Scientist: The target is Hcp, the type VI secretion system tube protein, from Acidobacteriota: MAKPSVTTVTIDGNKFNAFAVNVALSTVSEVAGMPMMGSLSCNIQVSVDMHDNTNMPFSTLKTLFDLANVVTREKIKDIKVEFWQDDSQQDALCTYAFKGWISHWNTGSGDGANHTLTMSLQPTLDTKNYVDLRMSN

The starting binder is a nanobody, numbered sequentially along its chain: EVQLVESGGGLVQAGGSLRLSCAASGSISSIYNIGWYRQAPGKQRVVVASIYSDGSTYYSNSVKGRFTISRDNAKNTVYLQMNSLKPEDTAVYYCWLRQYGGGQYWGQGTQVTVSS

Predicted structure:
Amino acid sequence: MAKPSVTTVTIDGNKFNAFAVNVALSTVSEVAGMPMMGSLSCNIQVSVDMHDNTNMPFSTLKTLFDLANVVTREKIKDIKVEFWQDDSQQDALCTYAFKGWISHWNTGSGDGANHTLTMSLQPTLDTKNYVDLRMSN
Amino acid sequence: EVQLVESGGGLVQAGGSLRLSCAASGSISSIYNIGWYRQAPGKQRVVVASIYSDGSTYYSNSVKGRFTISRDNAKNTVYLQMNSLKPEDTAVYYCWLRQYGGGQYWGQGTQVTVSS
């Protein structure tokens, strides 16, 4: 019986844990219902409780914000996302690894709920592939 | 679905104590954290305390040292022990939880009134 766990994200060596990560891959269809060449897209959404100092220390949060607040090619970093088999966090169920950047940064407050950081991670493309994203265990 | 039912609110003299309970039912095996929020008359709802799945806790500065959050996993119940109550603690107290994957749920609230 597997217990749910946080998902571990590492961006440029800065490791933190998210309560939700969604990885979505999609392709655009051509008129004839065939996949459009080179149209693979990837959207990775990461959600973090900003009050959870164990899983997102402020020093890590600040470093990630500084990465998100850069508009140069130095914004592109090594990124790893680890979905764990269980809450022991010993063995990954699934690991995504890629070069990418933080393409969206949103912090929200309002109705009294915990402040939530939502960020989007965008993998880069290489010359042969639309998206250079590797999955392993 | 998760349902949250609060109990333990009431009227208490300043300096007194109350213990709030929040019983969770439904699809509760996926809880990331559970906690308490409060809303005083004319004010925004604010965090009071949270307990995360690893047992770590968060307390707002206004309640630190006076309030204690605890969890009984066998009963799927979270408690807020409120000691040294002050009139400014008067509010509706809401139980709140978040699941892994992002779902969140609120209870209906329980009134706490601290008289001087």

Colleague: Nothing here has been measured; all structures and effects on binding are computed predictions.

Scientist: What would you expect Y to H at binder position 58, in CDR2, to do to binding strength?

Colleague: Probably nothing. Y58 rests against the target's H51, and histidine keeps that contact while adding a hydrogen bond to it. Either ring seems to serve, and the starting design remains the running best.

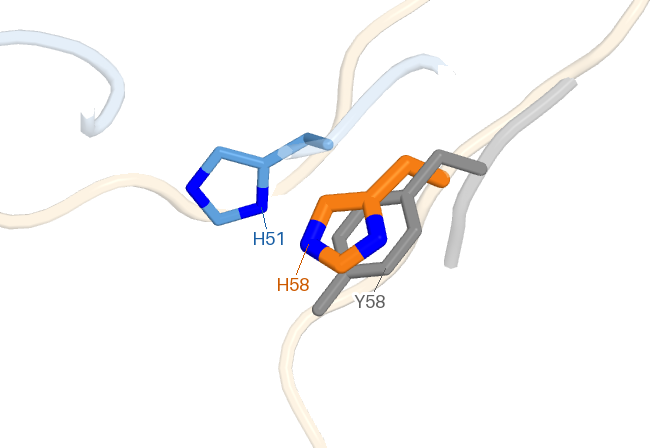
Y to H at position 58 beside target H51, with the old side chain gray, the new one orange and target residues blue. Only one of the repeated predictions is pictured each time, with dashes for its possible hydrogen bonds; a bond that most other predictions lack is treated as absent in the text.

Scientist: Is binding impaired by N to R at position 33, in CDR1?

Colleague: Not at all; it's predicted to be enhanced. N33 offers a hydrogen bond to the target's D49. Arginine lies against D49, forms a salt bridge with it and reaches far enough to hydrogen-bond with target H51 and N114. A long, positive side chain appears to suit this acidic, polar patch. This mutant becomes the running best.

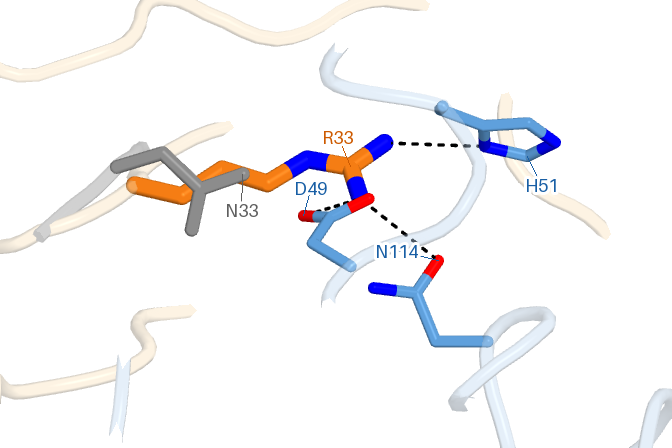
N to R at position 33, with target D49, H51 and N114.

Scientist: If S to R at position 29, in CDR1, were the only difference from the running best, would binding remain the same?

Colleague: No, it's expected to decrease. Serine only grazes the target's P4, while arginine settles against it. But the binder's R33 loses its packing against target D49, which may outweigh that gain. The change is dropped.

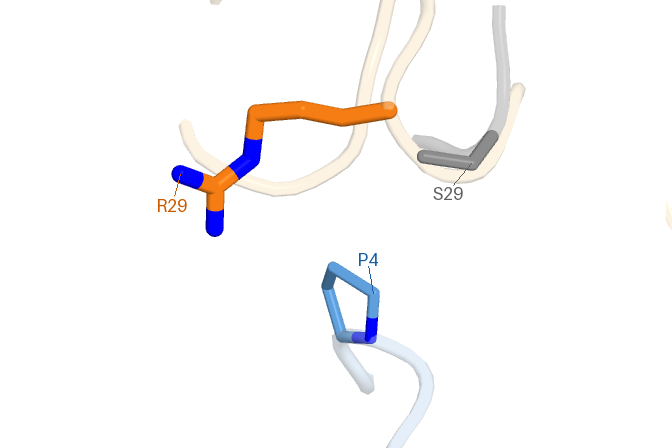
S to R at position 29, with target P4.

Scientist: How would you describe the impact of S to R at 29, I to L at 31 and Y to I at 100 together?

Colleague: Strongly negative, most likely; no reliable bound arrangement emerges. In the running best, Y100 in CDR3 covers the target's P4, S5 and V6, while I31 has no lasting contact. Leucine could disturb the shape of CDR1, but the three effects can't be separated here.

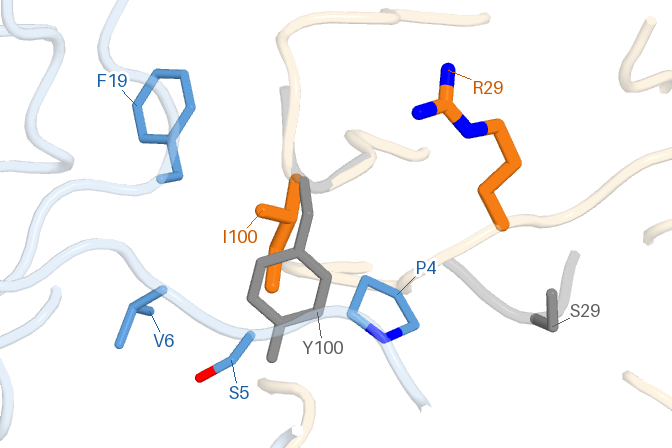
Y to I at 100 and S to R at 29, laid onto the earlier pose, with target P4, S5, V6 and F19.

Scientist: Is the mutant with R to Y at 33, Y to T at 58 and G to L at 101 worse at binding than the running best?

Colleague: Yes, far worse in the prediction, with no trustworthy placement. It gives up the salt bridge to target D49 and the ring against target H51. It also adds bulk at G101 in CDR3, whose backbone hydrogen-bonds to that of target F19. Any of these could matter.

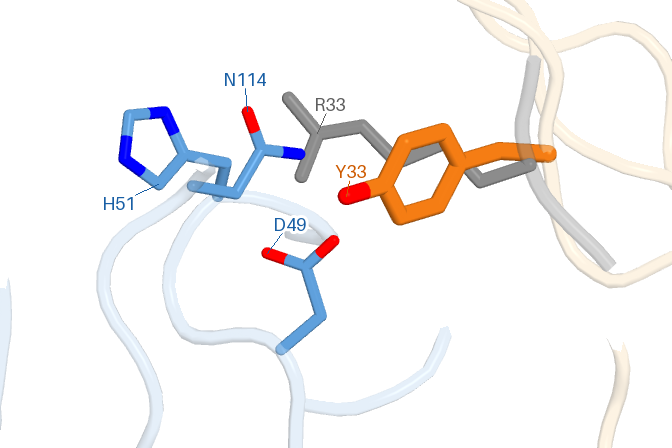
R to Y at position 33, with target D49, H51 and N114.

Scientist: Is Y to V at position 32, in CDR1, a gain-of-affinity change?

Colleague: No, it sharply reduces predicted affinity, and the binding mode becomes uncertain. Y32 lies against the target's F19 and D49 and hydrogen-bonds to its D52. Valine is presumably too short to span those residues, and it has no hydroxyl.

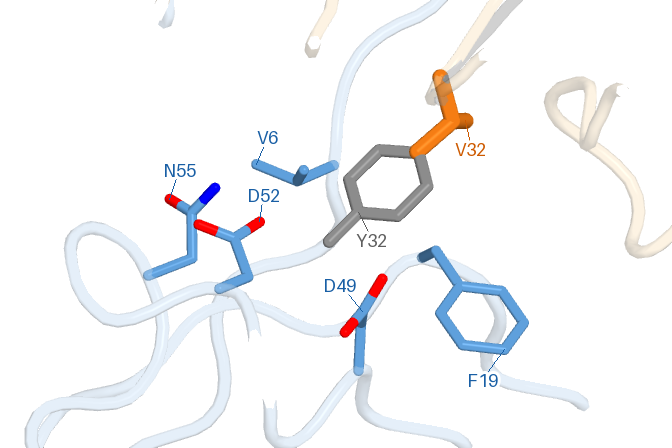
Y to V at position 32, laid onto the earlier pose, with target V6, F19, D49, D52 and N55.

Scientist: What should Q to E at position 104, in CDR3, do to binding strength?

Colleague: Probably weaken it greatly. Glutamine just brushes the target's G112; glutamate holds no steady contact, and the binder shifts position. So small a contact doesn't explain the loss, though repulsion from the target's nearby D111 is conceivable.

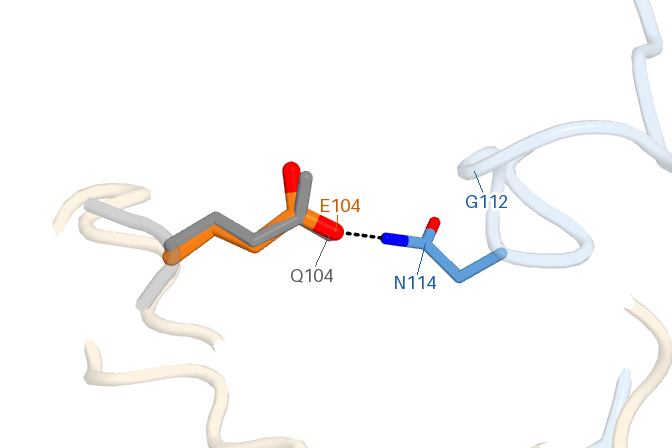
Q to E at position 104, with target G112 and N114.

Scientist: Is binding impaired by combining S to R at 29, D to S at 54 and Y to I at 100?

Colleague: No, it's predicted to improve, making this the running best. I100 covers target P4, S5 and V6 as tyrosine did. Neither R29 nor S54, in CDR2, keeps a steady contact, but the binder's S30 gains a hydrogen bond to the backbone of target P4, and its S56 gains one to target T54.

Removing the aspartate may help near the target's acidic D52, though no change is isolated. The same changes at 29 and 100 fared badly alongside L31, so perhaps that leucine was harmful, or S54 compensates here.

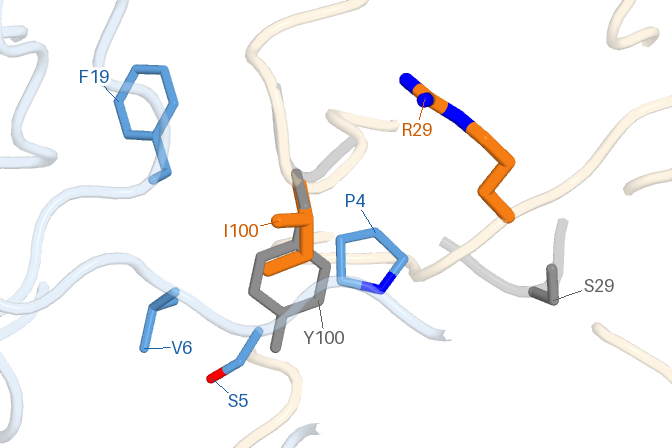
Y to I at 100 and S to R at 29, with target P4, S5, V6 and F19.

Scientist: If Y to F at 32, Y to R at 52 and G to V at 101 were the only differences, would binding remain the same?

Colleague: No, it's expected to fall steeply, with no dependable docking. Phenylalanine can't make Y32's hydrogen bond to target D52. Arginine replaces a CDR2 ring that sits against target D49 and D52, and valine may strain the backbone pairing with target F19. The blame can't be divided.

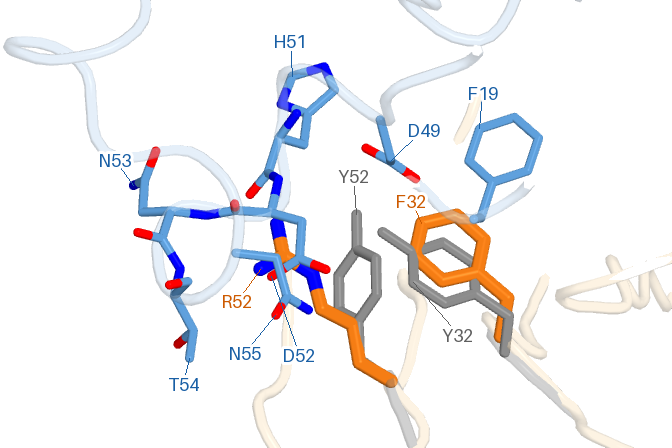
Y to F at 32 and Y to R at 52, laid onto the earlier pose, with target F19, D49 and H51 through N55.

Scientist: How would you describe the impact of R to Y at 33, Y to M at 52 and G to V at 102?

Colleague: Very negative, most likely, and the binder's placement is unclear. Target D49 loses both its salt bridge from R33 and its hydrogen bond from Y52, a plausible cause. G102 in CDR3 only skims target F19 and A20, but valine there might contribute too.

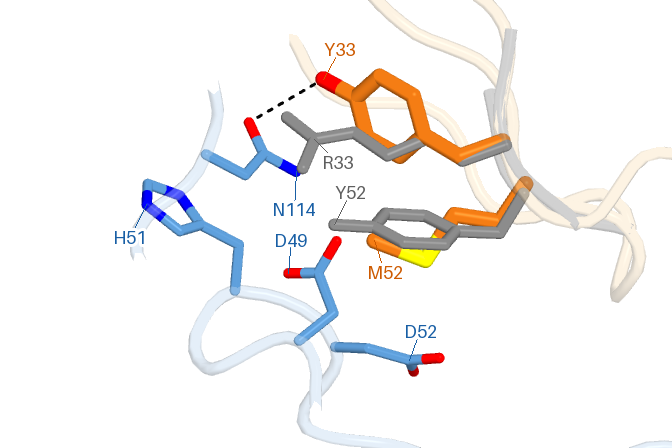
Y to M at 52 and R to Y at 33, with target D49, H51, D52 and N114.

Scientist: Is the mutant with R to S at position 98, in CDR3, worse than the running best?

Colleague: Yes, it's modelled as much worse, with no convincing complex. R98 lies against the ring of target F19, and serine is probably too short to reach it.

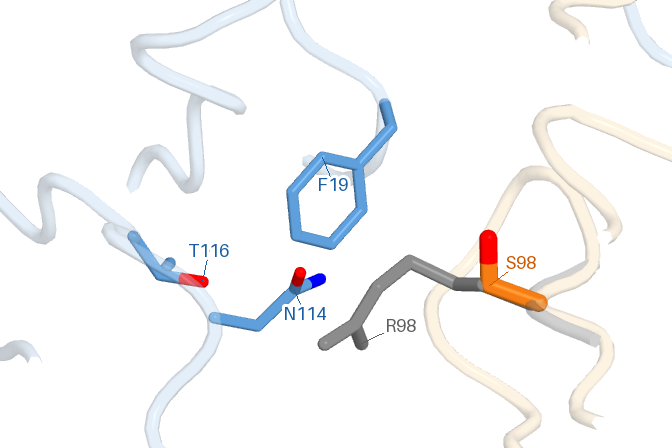
R to S at position 98, laid onto the earlier pose, with target F19, N114 and T116.

Scientist: Is R to Y at position 98 a gain-of-affinity change?

Colleague: No, predicted affinity drops a long way, again without a reliable arrangement. Size alone seems insufficient. Arginine's flexibility, or its positive charge beside the aromatic ring of target F19, may be what both replacements lack.

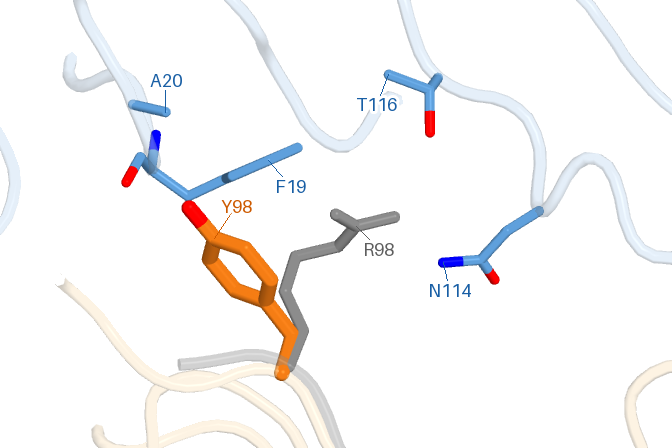
R to Y at position 98, laid onto the earlier pose, with target F19, A20, N114 and T116.

Scientist: What would you expect from S to D at 30, Y to I at 32 and G to R at 101?

Colleague: Probably far weaker binding, with no well-defined fit. Aspartate can't donate serine's hydrogen bond to the backbone of target P4, isoleucine removes the ring across target V6, F19 and D49, and arginine may crowd the backbone pairing with F19. The earlier valine result makes position 32 a suspect, without clearing the others.

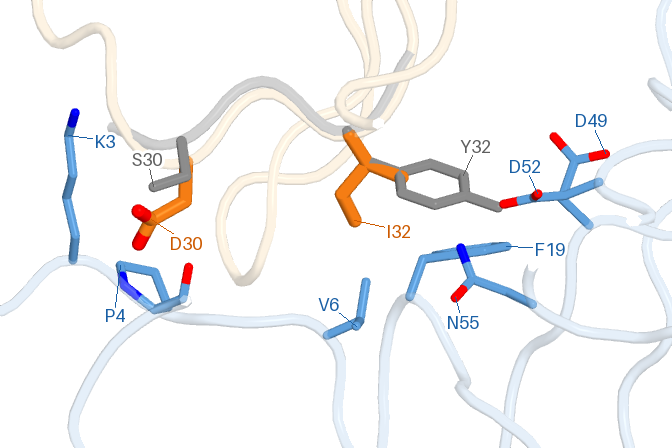
Y to I at 32 and S to D at 30, laid onto the earlier pose, with target K3, P4, V6, F19, D49, D52 and N55.

Scientist: Is binding impaired by W to A at position 96, at the base of CDR3?

Colleague: Not at all; it's computed to be stronger, and this becomes the running best. The tryptophan hardly meets target N114, and alanine has no steady contact. The binder's framework Y37 now rests on target A113, and its R45 hydrogen-bonds to the backbone of target D111. R33 trades its hydrogen bond to N114 for packing and lies less closely against D49, while S30 loses its hydrogen bond. Removing bulk may let that target loop settle against the framework.

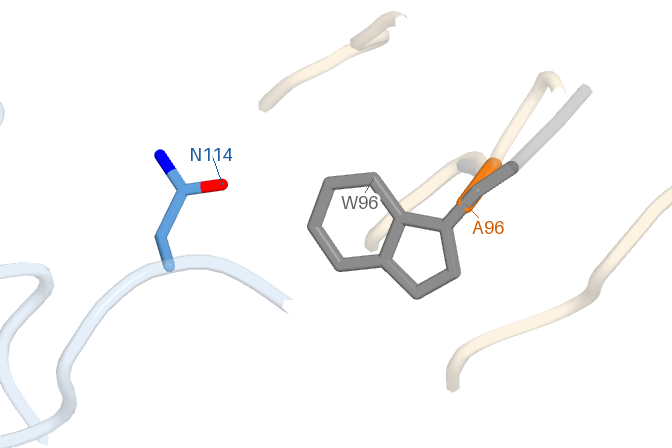
W to A at position 96, with target N114.

Scientist: With only R to S at 29, R to K at 33 and I to W at 100, would binding remain the same?

Colleague: No, it's predicted to decrease. S29 has just a glancing contact with target K3. Tryptophan covers more of the target, adding V6, A18 and F19. Lysine keeps the D49 salt bridge but leaves target N114, and the binder's Y37 loses its hydrogen bond to N114 and its contact with A113. Those losses may outweigh the gains, which include a salt bridge from binder R45 to target D111.

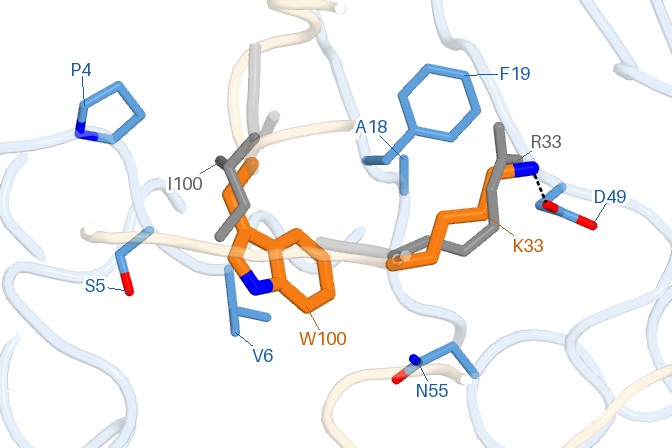
I to W at 100 and R to K at 33, with target P4, S5, V6, A18, F19, D49 and N55.

Scientist: How would you describe the impact of Y to V at position 52?

Colleague: Severely negative, most likely, with no credible bound position. Y52 hydrogen-bonds to target D49 and N114 and lies against D49 and D52. Valine removes both ring and hydroxyl, so either could be responsible.

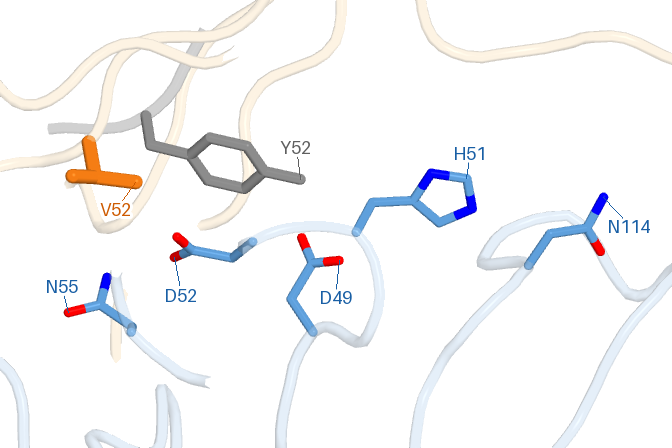
Y to V at position 52, with target D49, H51, D52, N55 and N114.

Scientist: Is the mutant with Y to F at position 52 worse than the running best?

Colleague: No, they're predicted to be comparable, so tyrosine stays. Phenylalanine loses both hydrogen bonds but still lies against target D49 and D52, and adds H51. Set beside valine, this suggests the ring matters more than the hydroxyl.

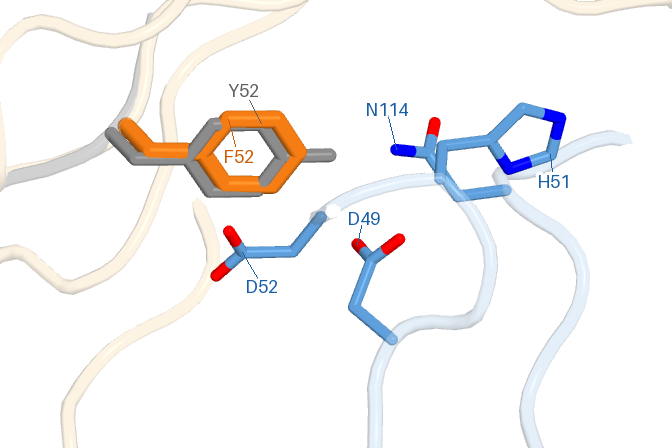
Y to F at position 52, with target D49, H51, D52 and N114.

Scientist: Which design is best overall?

Colleague: The one carrying R29, R33, S54, A96 and I100. It's predicted to bind far better than the start, with a confidently modelled interface: EVQLVESGGGLVQAGGSLRLSCAASGSIRSIYRIGWYRQAPGKQRVVVASIYSSGSTYYSNSVKGRFTISRDNAKNTVYLQMNSLKPEDTAVYYCALRQIGGGQYWGQGTQVTVSS

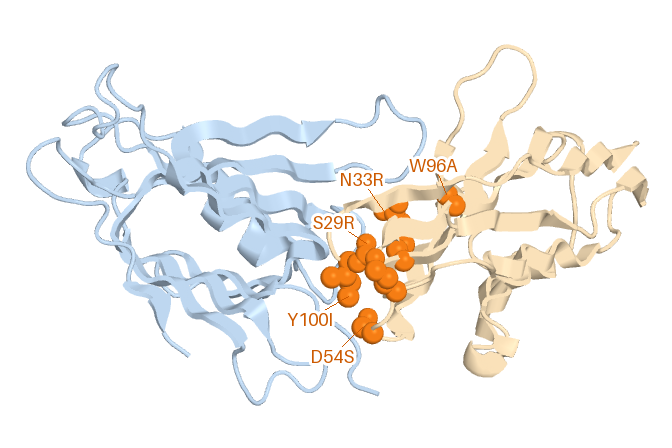
The final complex, with the target pale blue, the binder pale orange and side chains that differ from the start as orange spheres.

Scientist: What does this target want from a binder?

Colleague: Around the target's D49, H51 and D52, the predictions favor arginine at binder position 33, tyrosine at 32, an aromatic ring at 52, and tyrosine or histidine at 58. Against target F19 they favor arginine at 98 and the backbone hydrogen bond from G101, although that glycine is only ever replaced alongside other changes. Isoleucine at 100 suffices to cover target P4 and S5. The target's loop from D111 to N114 is held by framework Y37 and R45, apparently best with a small residue at 96.

They disfavor small aliphatic side chains at 32 or 52, serine or tyrosine at 98, and glutamate at 104. Extra contact at 29 or 100 is no guarantee of better predicted binding when contacts with the target's D49 or N114 slip.